# Recognition of a Dexdertvirus tail assembly chaperone by a nanobody

A binder to this largely helical site on the Dexdertvirus tail assembly chaperone must cover aromatic rings and small nonpolar side chains while accommodating the amides and charges between them. Burying nonpolar surface is generally favorable, but a polar group stripped of water needs a new partner. However plausible they seem, all structures and binding effects described here are computed, not measured.

Target: MTVPYLPTTPLPELLTLVDQNTAAHVAWFYRPSLGYRPGSFIEKLIGAIANADLTNRAKLSLAFPEYVAAVTAAADYNGGLEELALIARGERR

Starting nanobody: QLQLVESGGGLVQAGGSMRLSCAASRNVELKSVGWHRQAPGKQRELVAKIVGVSIDYADSVKGRFTISRDNTKNTVYLQMNSLKVEDTAVYYCAAKDLWTNEEYWGQGTQVTVSS

Numbering is sequential along each chain and follows no antibody scheme. In the binder's CDR1, Glu29 forms a salt bridge with target Arg31, and Leu30 rests against target Tyr30 and Leu81. In CDR2, Val51, Val53 and Ser54 gather around target Phe29, while Lys49 hydrogen-bonds to target Asn51. In CDR3, Leu98 meets target Ala50, and Trp99 lies against target Tyr5, Pro7, Leu54 and Asp76. Each trial modifies the running best, initially this design, and is compared with it.

## 1. L98W+W99E

With L98W+W99E, predicted binding is essentially unchanged. Trp98 trades leucine's contact with target Ala50 for Arg57, Thr72 and Asp76. Glu99 loses target Tyr5 and Leu54 but stays against Pro7 and Asp76, hydrogen-bonding to the latter through its own backbone. Gains at one position may offset losses at the other. Neither substitution is kept.

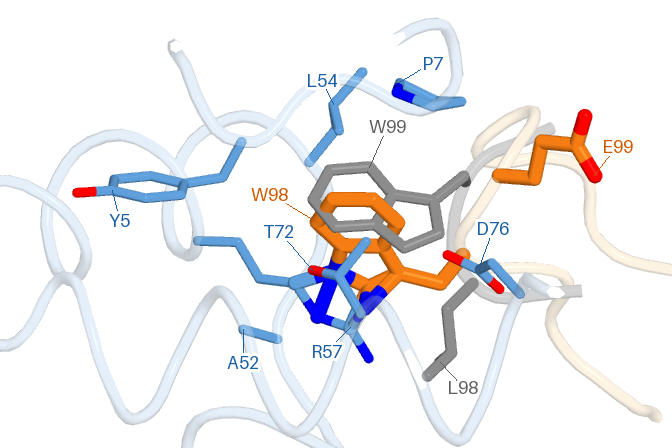
L98W+W99E near target Pro7, Arg57 and Asp76, with old side chains gray, new ones orange and target residues blue. Throughout, dashed lines are the polar contacts of just the one model drawn; the text counts only contacts that most of the models share.

## 2. L30Y+D56N

Computed binding goes down with L30Y+D56N. The new tyrosine keeps leucine's contacts with target Tyr30 and Leu81 and adds Ala75, while binder position 56 loses a faint contact with target Asn51. These contacts do not readily explain the decline, and the pair is dropped.

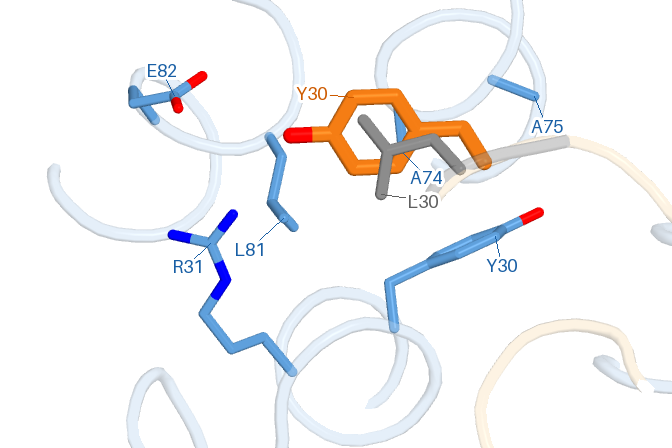
L30Y beside target Tyr30, Ala75 and Leu81.

## 3. E29Q+V51W+S54N

E29Q+V51W+S54N is predicted to be severely damaging and is discarded. The variant cannot be placed reliably, so only the old contacts offer clues. Glutamine lacks the charge that pairs with target Arg31, and tryptophan may be too large for valine's place against target Phe29 and Ala50.

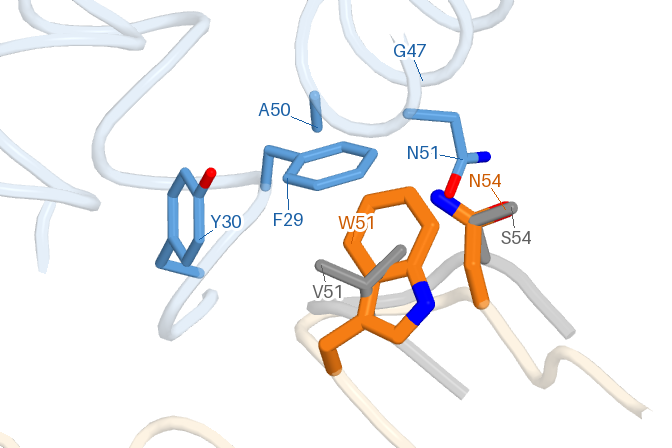
V51W+S54N with target Phe29, Ala50 and Asn51.

## 4. G52L+W99F

Predicted affinity is much lower for G52L+W99F, which is rejected. No dependable binding geometry emerges. Binder Gly52 grazes target Phe29 and Tyr30, where a side chain might cause crowding, and phenylalanine offers less surface than the indole of binder Trp99.

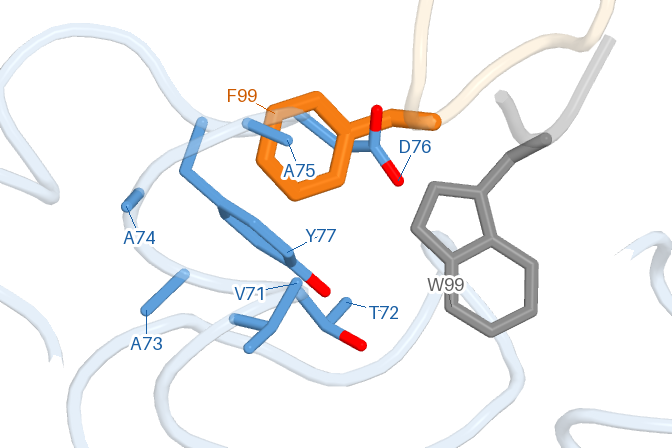
W99F laid onto the earlier design's pose, near target Thr72, Asp76 and Tyr77.

## 5. V53L+L98W

V53L+L98W is predicted to be tolerated, without displacing the running best. Leu53 preserves valine's contacts with target Trp28, Phe29 and Pro32, including the hydrogen bond between its backbone and that of Phe29. Trp98 leaves target Ala50 for Ile49, Arg57, Thr72 and Asp76, but the broader contact brings no evident benefit.

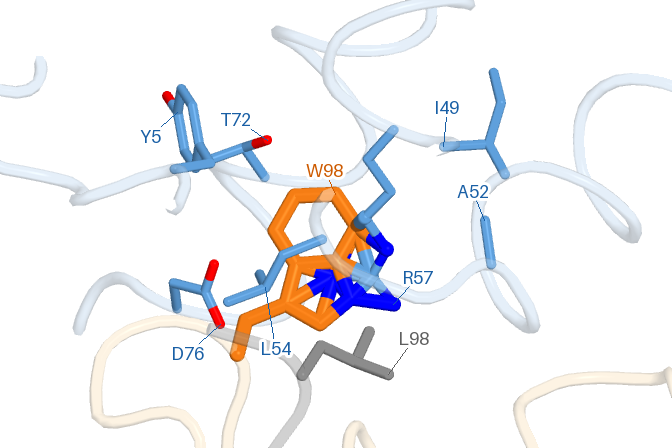
L98W among target Ile49, Arg57, Thr72 and Asp76.

## 6. V53F+S54F+W99L

Computed binding goes down sharply with V53F+S54F+W99L, and the set is dropped. The bound arrangement is uncertain. Adjacent phenyl rings may crowd target Phe29, or leucine may poorly replace the tryptophan against target Pro7 and Asp76.

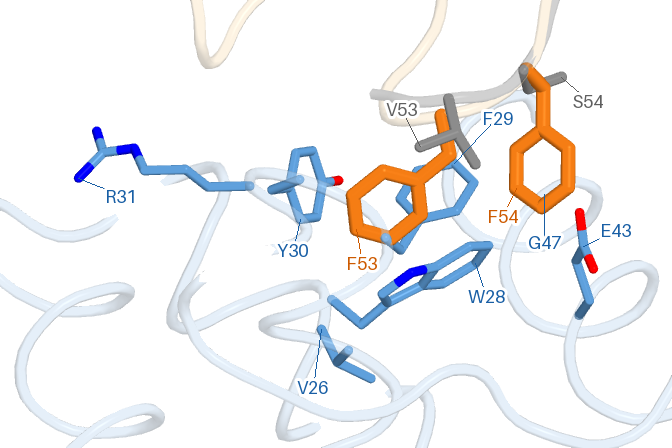
V53F+S54F superimposed on the earlier pose, beside target Trp28, Phe29 and Gly47.

## 7. V28I+S32R+S54F

V28I+S32R+S54F leaves predicted binding about the same, so the starting design stays. Ile28, like valine, makes no lasting contact. Arg32 gains a hydrogen bond to the backbone of target Asn51, and Phe54 touches target Phe29 and Asn51. Binder position 54 can therefore accommodate a ring, at least in this combination.

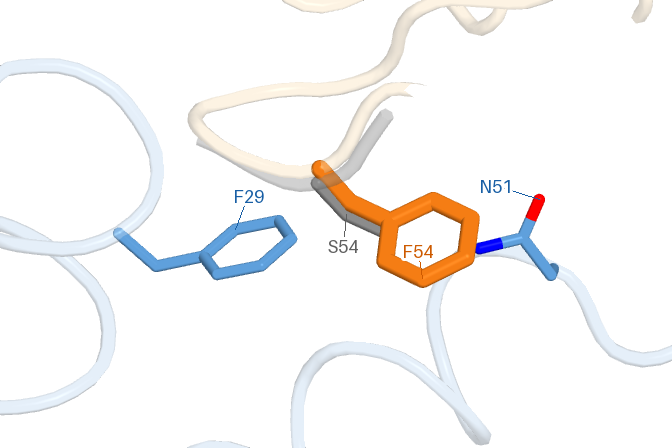
S54F with target Phe29 and Asn51.

## 8. L30R+S54M+L98Y

Predicted binding is improved by L30R+S54M+L98Y, which becomes the running best. Arg30 retains target Tyr30 and Leu81 and adds Ala74, hydrogen-bonding to its backbone as a leucine side chain cannot. Met54 extends serine's reach from target Phe29 to Gly47. Tyr98 meets target Asn51 and Ala52, while Trp99 loses target Leu54. Added polar bonding and nonpolar coverage plausibly both help, though no single substitution can be credited.

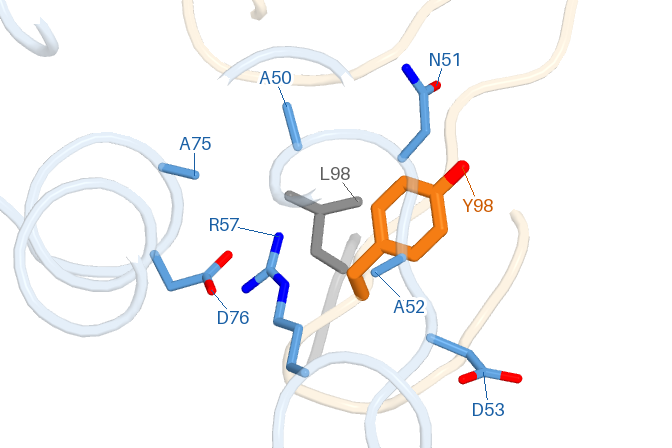
L98Y near target Ala50, Asn51 and Ala52.

## 9. K49E+W99Y

For K49E+W99Y, predicted affinity is far lower, and the pair is rejected. The modelled complex is unreliable. The substitutions remove both the amine that bonds to target Asn51 and the indole now lying against target Leu6, Pro7, Asp76 and Tyr77, so their effects cannot be separated.

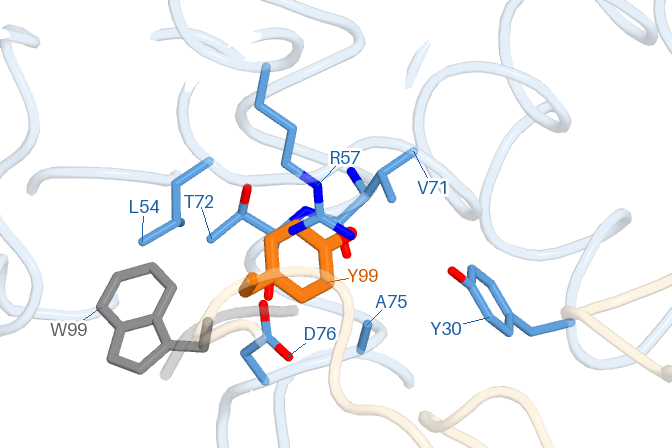
W99Y laid onto the earlier pose, near target Arg57, Thr72 and Asp76.

## 10. R30G+S32D

R30G+S32D reduces predicted binding and is not kept. Gly30 only brushes the target, giving up arginine's contact with target Leu81 and its bond to Ala74. Asp32, like serine, scarcely reaches target Asn51. A new hydrogen bond from binder Lys31 to the backbone of target Ala75 apparently fails to compensate.

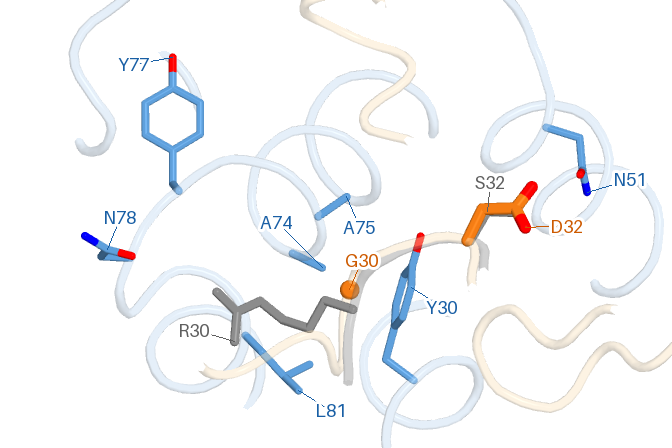
R30G+S32D with target Tyr30, Asn51, Ala74 and Leu81.

## 11. E29F+V51M+V53Y

Predicted binding is greatly reduced by E29F+V51M+V53Y, and the running best stands. No trustworthy placement results. As in trial 3, the charge facing target Arg31 disappears while side chains around target Phe29 grow, and either change could be responsible.

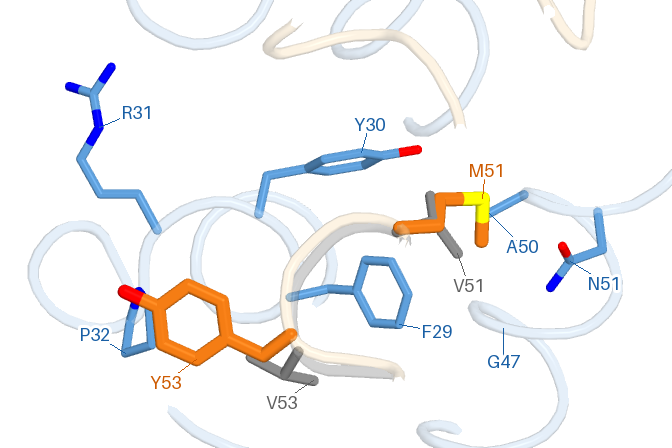
V51M+V53Y superimposed on the earlier pose, beside target Phe29, Pro32 and Ala50.

## 12. G52I+W99F

G52I+W99F is predicted to be strongly damaging and is set aside. Its contacts cannot be assigned with confidence. The result echoes trial 4 and may reflect limited room at binder Gly52, but both trials also contain W99F.

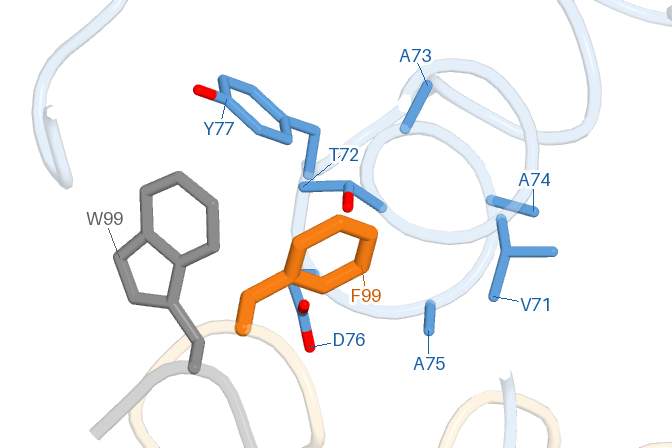
W99F placed on the earlier pose, with target Ala75, Asp76 and Tyr77.

## 13. V51A+D97T+W99G

With V51A+D97T+W99G, computed binding goes down, and nothing is carried forward. Thr97 removes a negative charge near target Asp76, which should ease repulsion. However, Ala51 keeps only a trace of valine's contact with target Phe29, and Gly99 offers just a backbone hydrogen bond to target Asp76. Lost nonpolar surface probably outweighs any relief, even as Tyr98 shifts toward target Arg57, Val71 and Thr72.

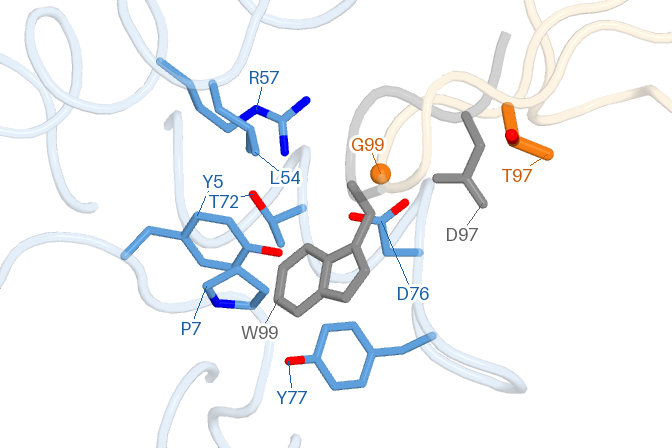
D97T+W99G near target Pro7, Asp76 and Tyr77.

## 14. R30T+S32K

Predicted affinity is higher with R30T+S32K, the new running best. Thr30 reproduces arginine's contacts with target Tyr30, Ala74 and Leu81, including the bond to the Ala74 backbone, so these need no positive charge. Lys32 hydrogen-bonds to target Asn51, which serine hardly reaches. Elsewhere, Val51 loses target Phe29, and Tyr98 leaves target Asn51 and Ala52 to bond with the backbone of Ile49. The new hydrogen bonds may account for the gain.

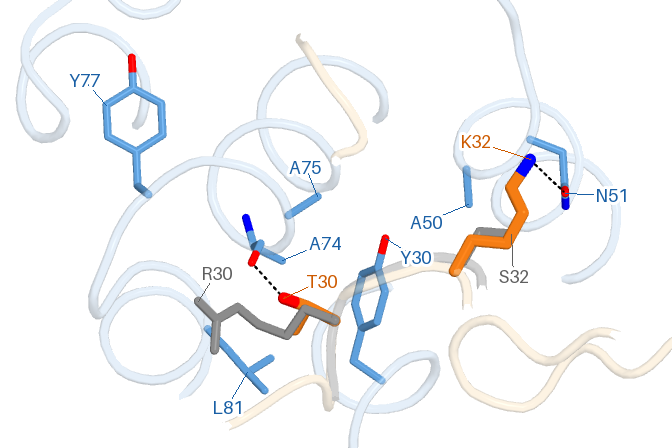
R30T+S32K beside target Tyr30, Asn51, Ala74 and Leu81.

## 15. E29Y+Y98Q+W99N

Computed binding goes down steeply with E29Y+Y98Q+W99N, which is discarded. Tyr29 exchanges the salt bridge to target Arg31 for contacts with Leu81 and Glu82. Gln98 bonds to the target backbone at Ala50, Asn51 and Ala52 but surrenders tyrosine's broad coverage, which includes target Ile49, Arg57, Val71 and Asp76. Asn99 bonds to target Asp76 yet loses Tyr5, Leu6 and Leu54, and Lys32 releases target Asn51. Small amides seem to be poor replacements for this aromatic pair.

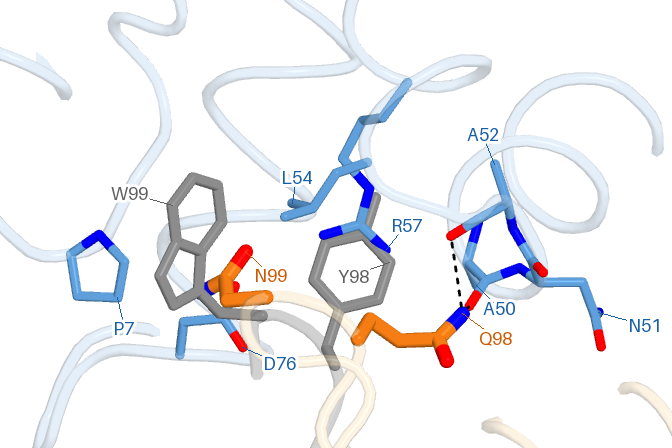
Y98Q+W99N among target Pro7, Ala50, Asn51 and Asp76.

## 16. K49E+N101Q

K49E+N101Q is predicted to be advantageous and becomes the running best. Glu49 loses lysine's hydrogen bond to target Asn51, while Gln101 gains only glancing contacts with target Ala52, Asp53 and Arg57. The contacts leave the gain unexplained, although Lys32 may make the lost bond dispensable. The result casts suspicion on W99Y in trial 9, but that design lacks Lys32.

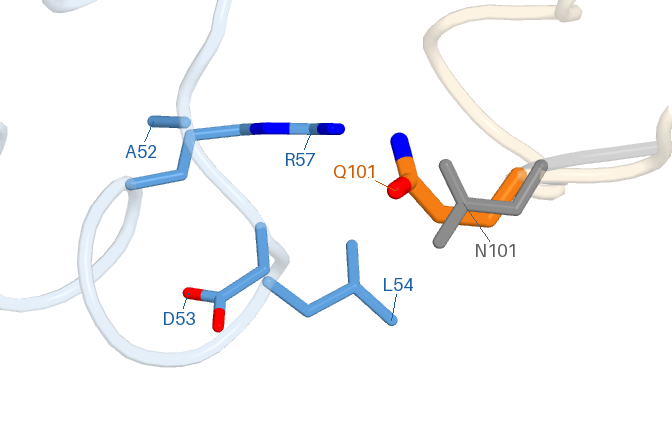
N101Q near target Ala52, Asp53 and Arg57.

## 17. K32Y+Y98L

K32Y+Y98L gives much lower predicted affinity and is rejected. Tyr32 touches target Asn51 without lysine's hydrogen bond. Leu98 retains target Arg57 and Ala75 but loses tyrosine's other contacts and its side-chain hydrogen bonds to target Ile49 and Arg57. The nanobody shifts on the target, suggesting that these interactions help to position it.

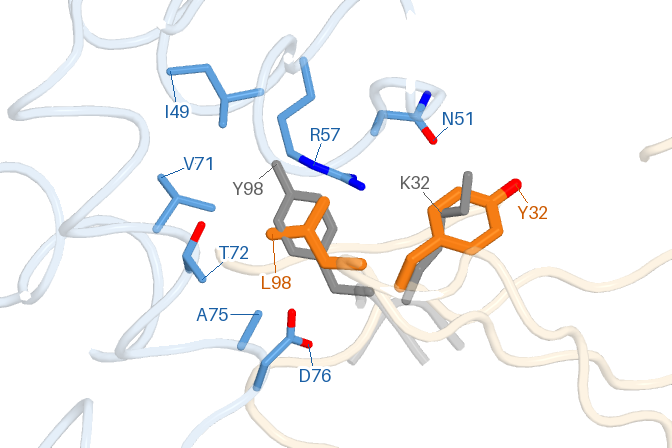
K32Y+Y98L with target Ile49, Asn51, Arg57 and Ala75.

## 18. E29S+M54L

Predicted binding is sharply reduced by E29S+M54L, and neither substitution is kept. The variant has no reliable docking geometry. Serine cannot form the salt bridge to target Arg31, and branched leucine may fit target Phe29 and Gly47 less well than flexible methionine.

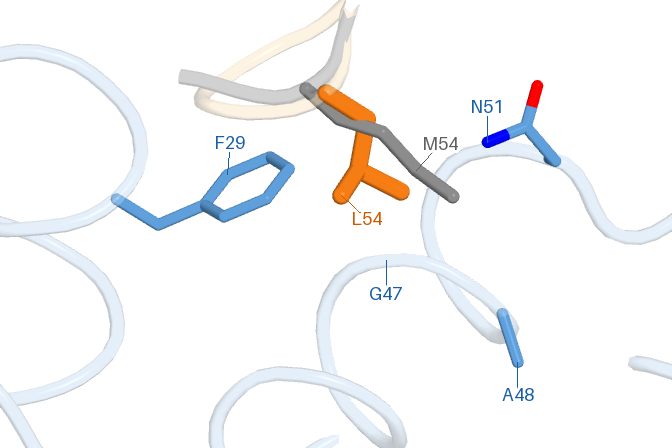
M54L laid onto the earlier pose, beside target Phe29 and Gly47.

## What this target wants from a binder

The overall best design comes from trial 16 and carries L30T+S32K+K49E+S54M+L98Y+N101Q relative to the start. Its predicted binding is greatly improved, and its interface is modelled with confidence.

Final nanobody: QLQLVESGGGLVQAGGSMRLSCAASRNVETKKVGWHRQAPGKQRELVAEIVGVMIDYADSVKGRFTISRDNTKNTVYLQMNSLKVEDTAVYYCAAKDYWTQEEYWGQGTQVTVSS

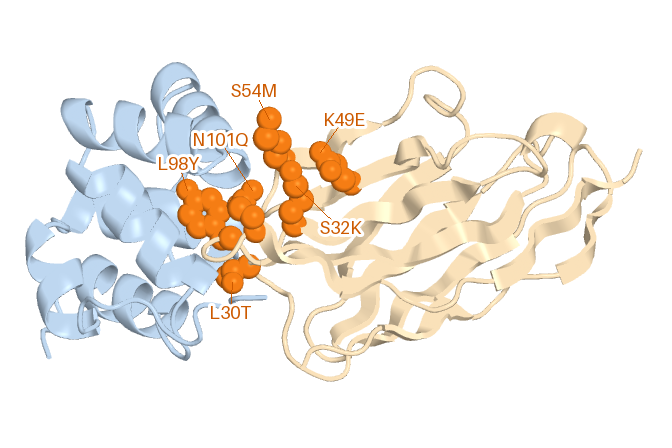
The final complex, with the target pale blue, the binder pale orange and side chains that differ from the start as orange spheres.

In CDR1, the predictions favor an acid at position 29 opposite target Arg31. Every replacement there fares much worse, although none is tested alone. Position 30 suits threonine or arginine, which cover target Tyr30 and Leu81 while bonding to the Ala74 backbone. Lysine at 32 supplies a long hydrogen-bond donor for target Asn51.

In CDR2, they favor modest nonpolar side chains around target Phe29, namely Val51, Val53 and Met54, with the backbone hydrogen bond at 53 preserved. In CDR3, Tyr98 combines aromatic coverage with hydrogen bonds to target Ile49 and Arg57, and Trp99 covers target Pro7 and Asp76. Binder Glu49 and Gln101 are favored together, for unclear reasons.

The predictions disfavor combinations that enlarge binder positions 51 or 52, strip the side chain from 30, or replace Tyr98 with a nonaromatic residue. Loss of Trp99 is tolerated only when tryptophan appears at 98. Because every trial combines substitutions, these preferences for individual positions remain inferences.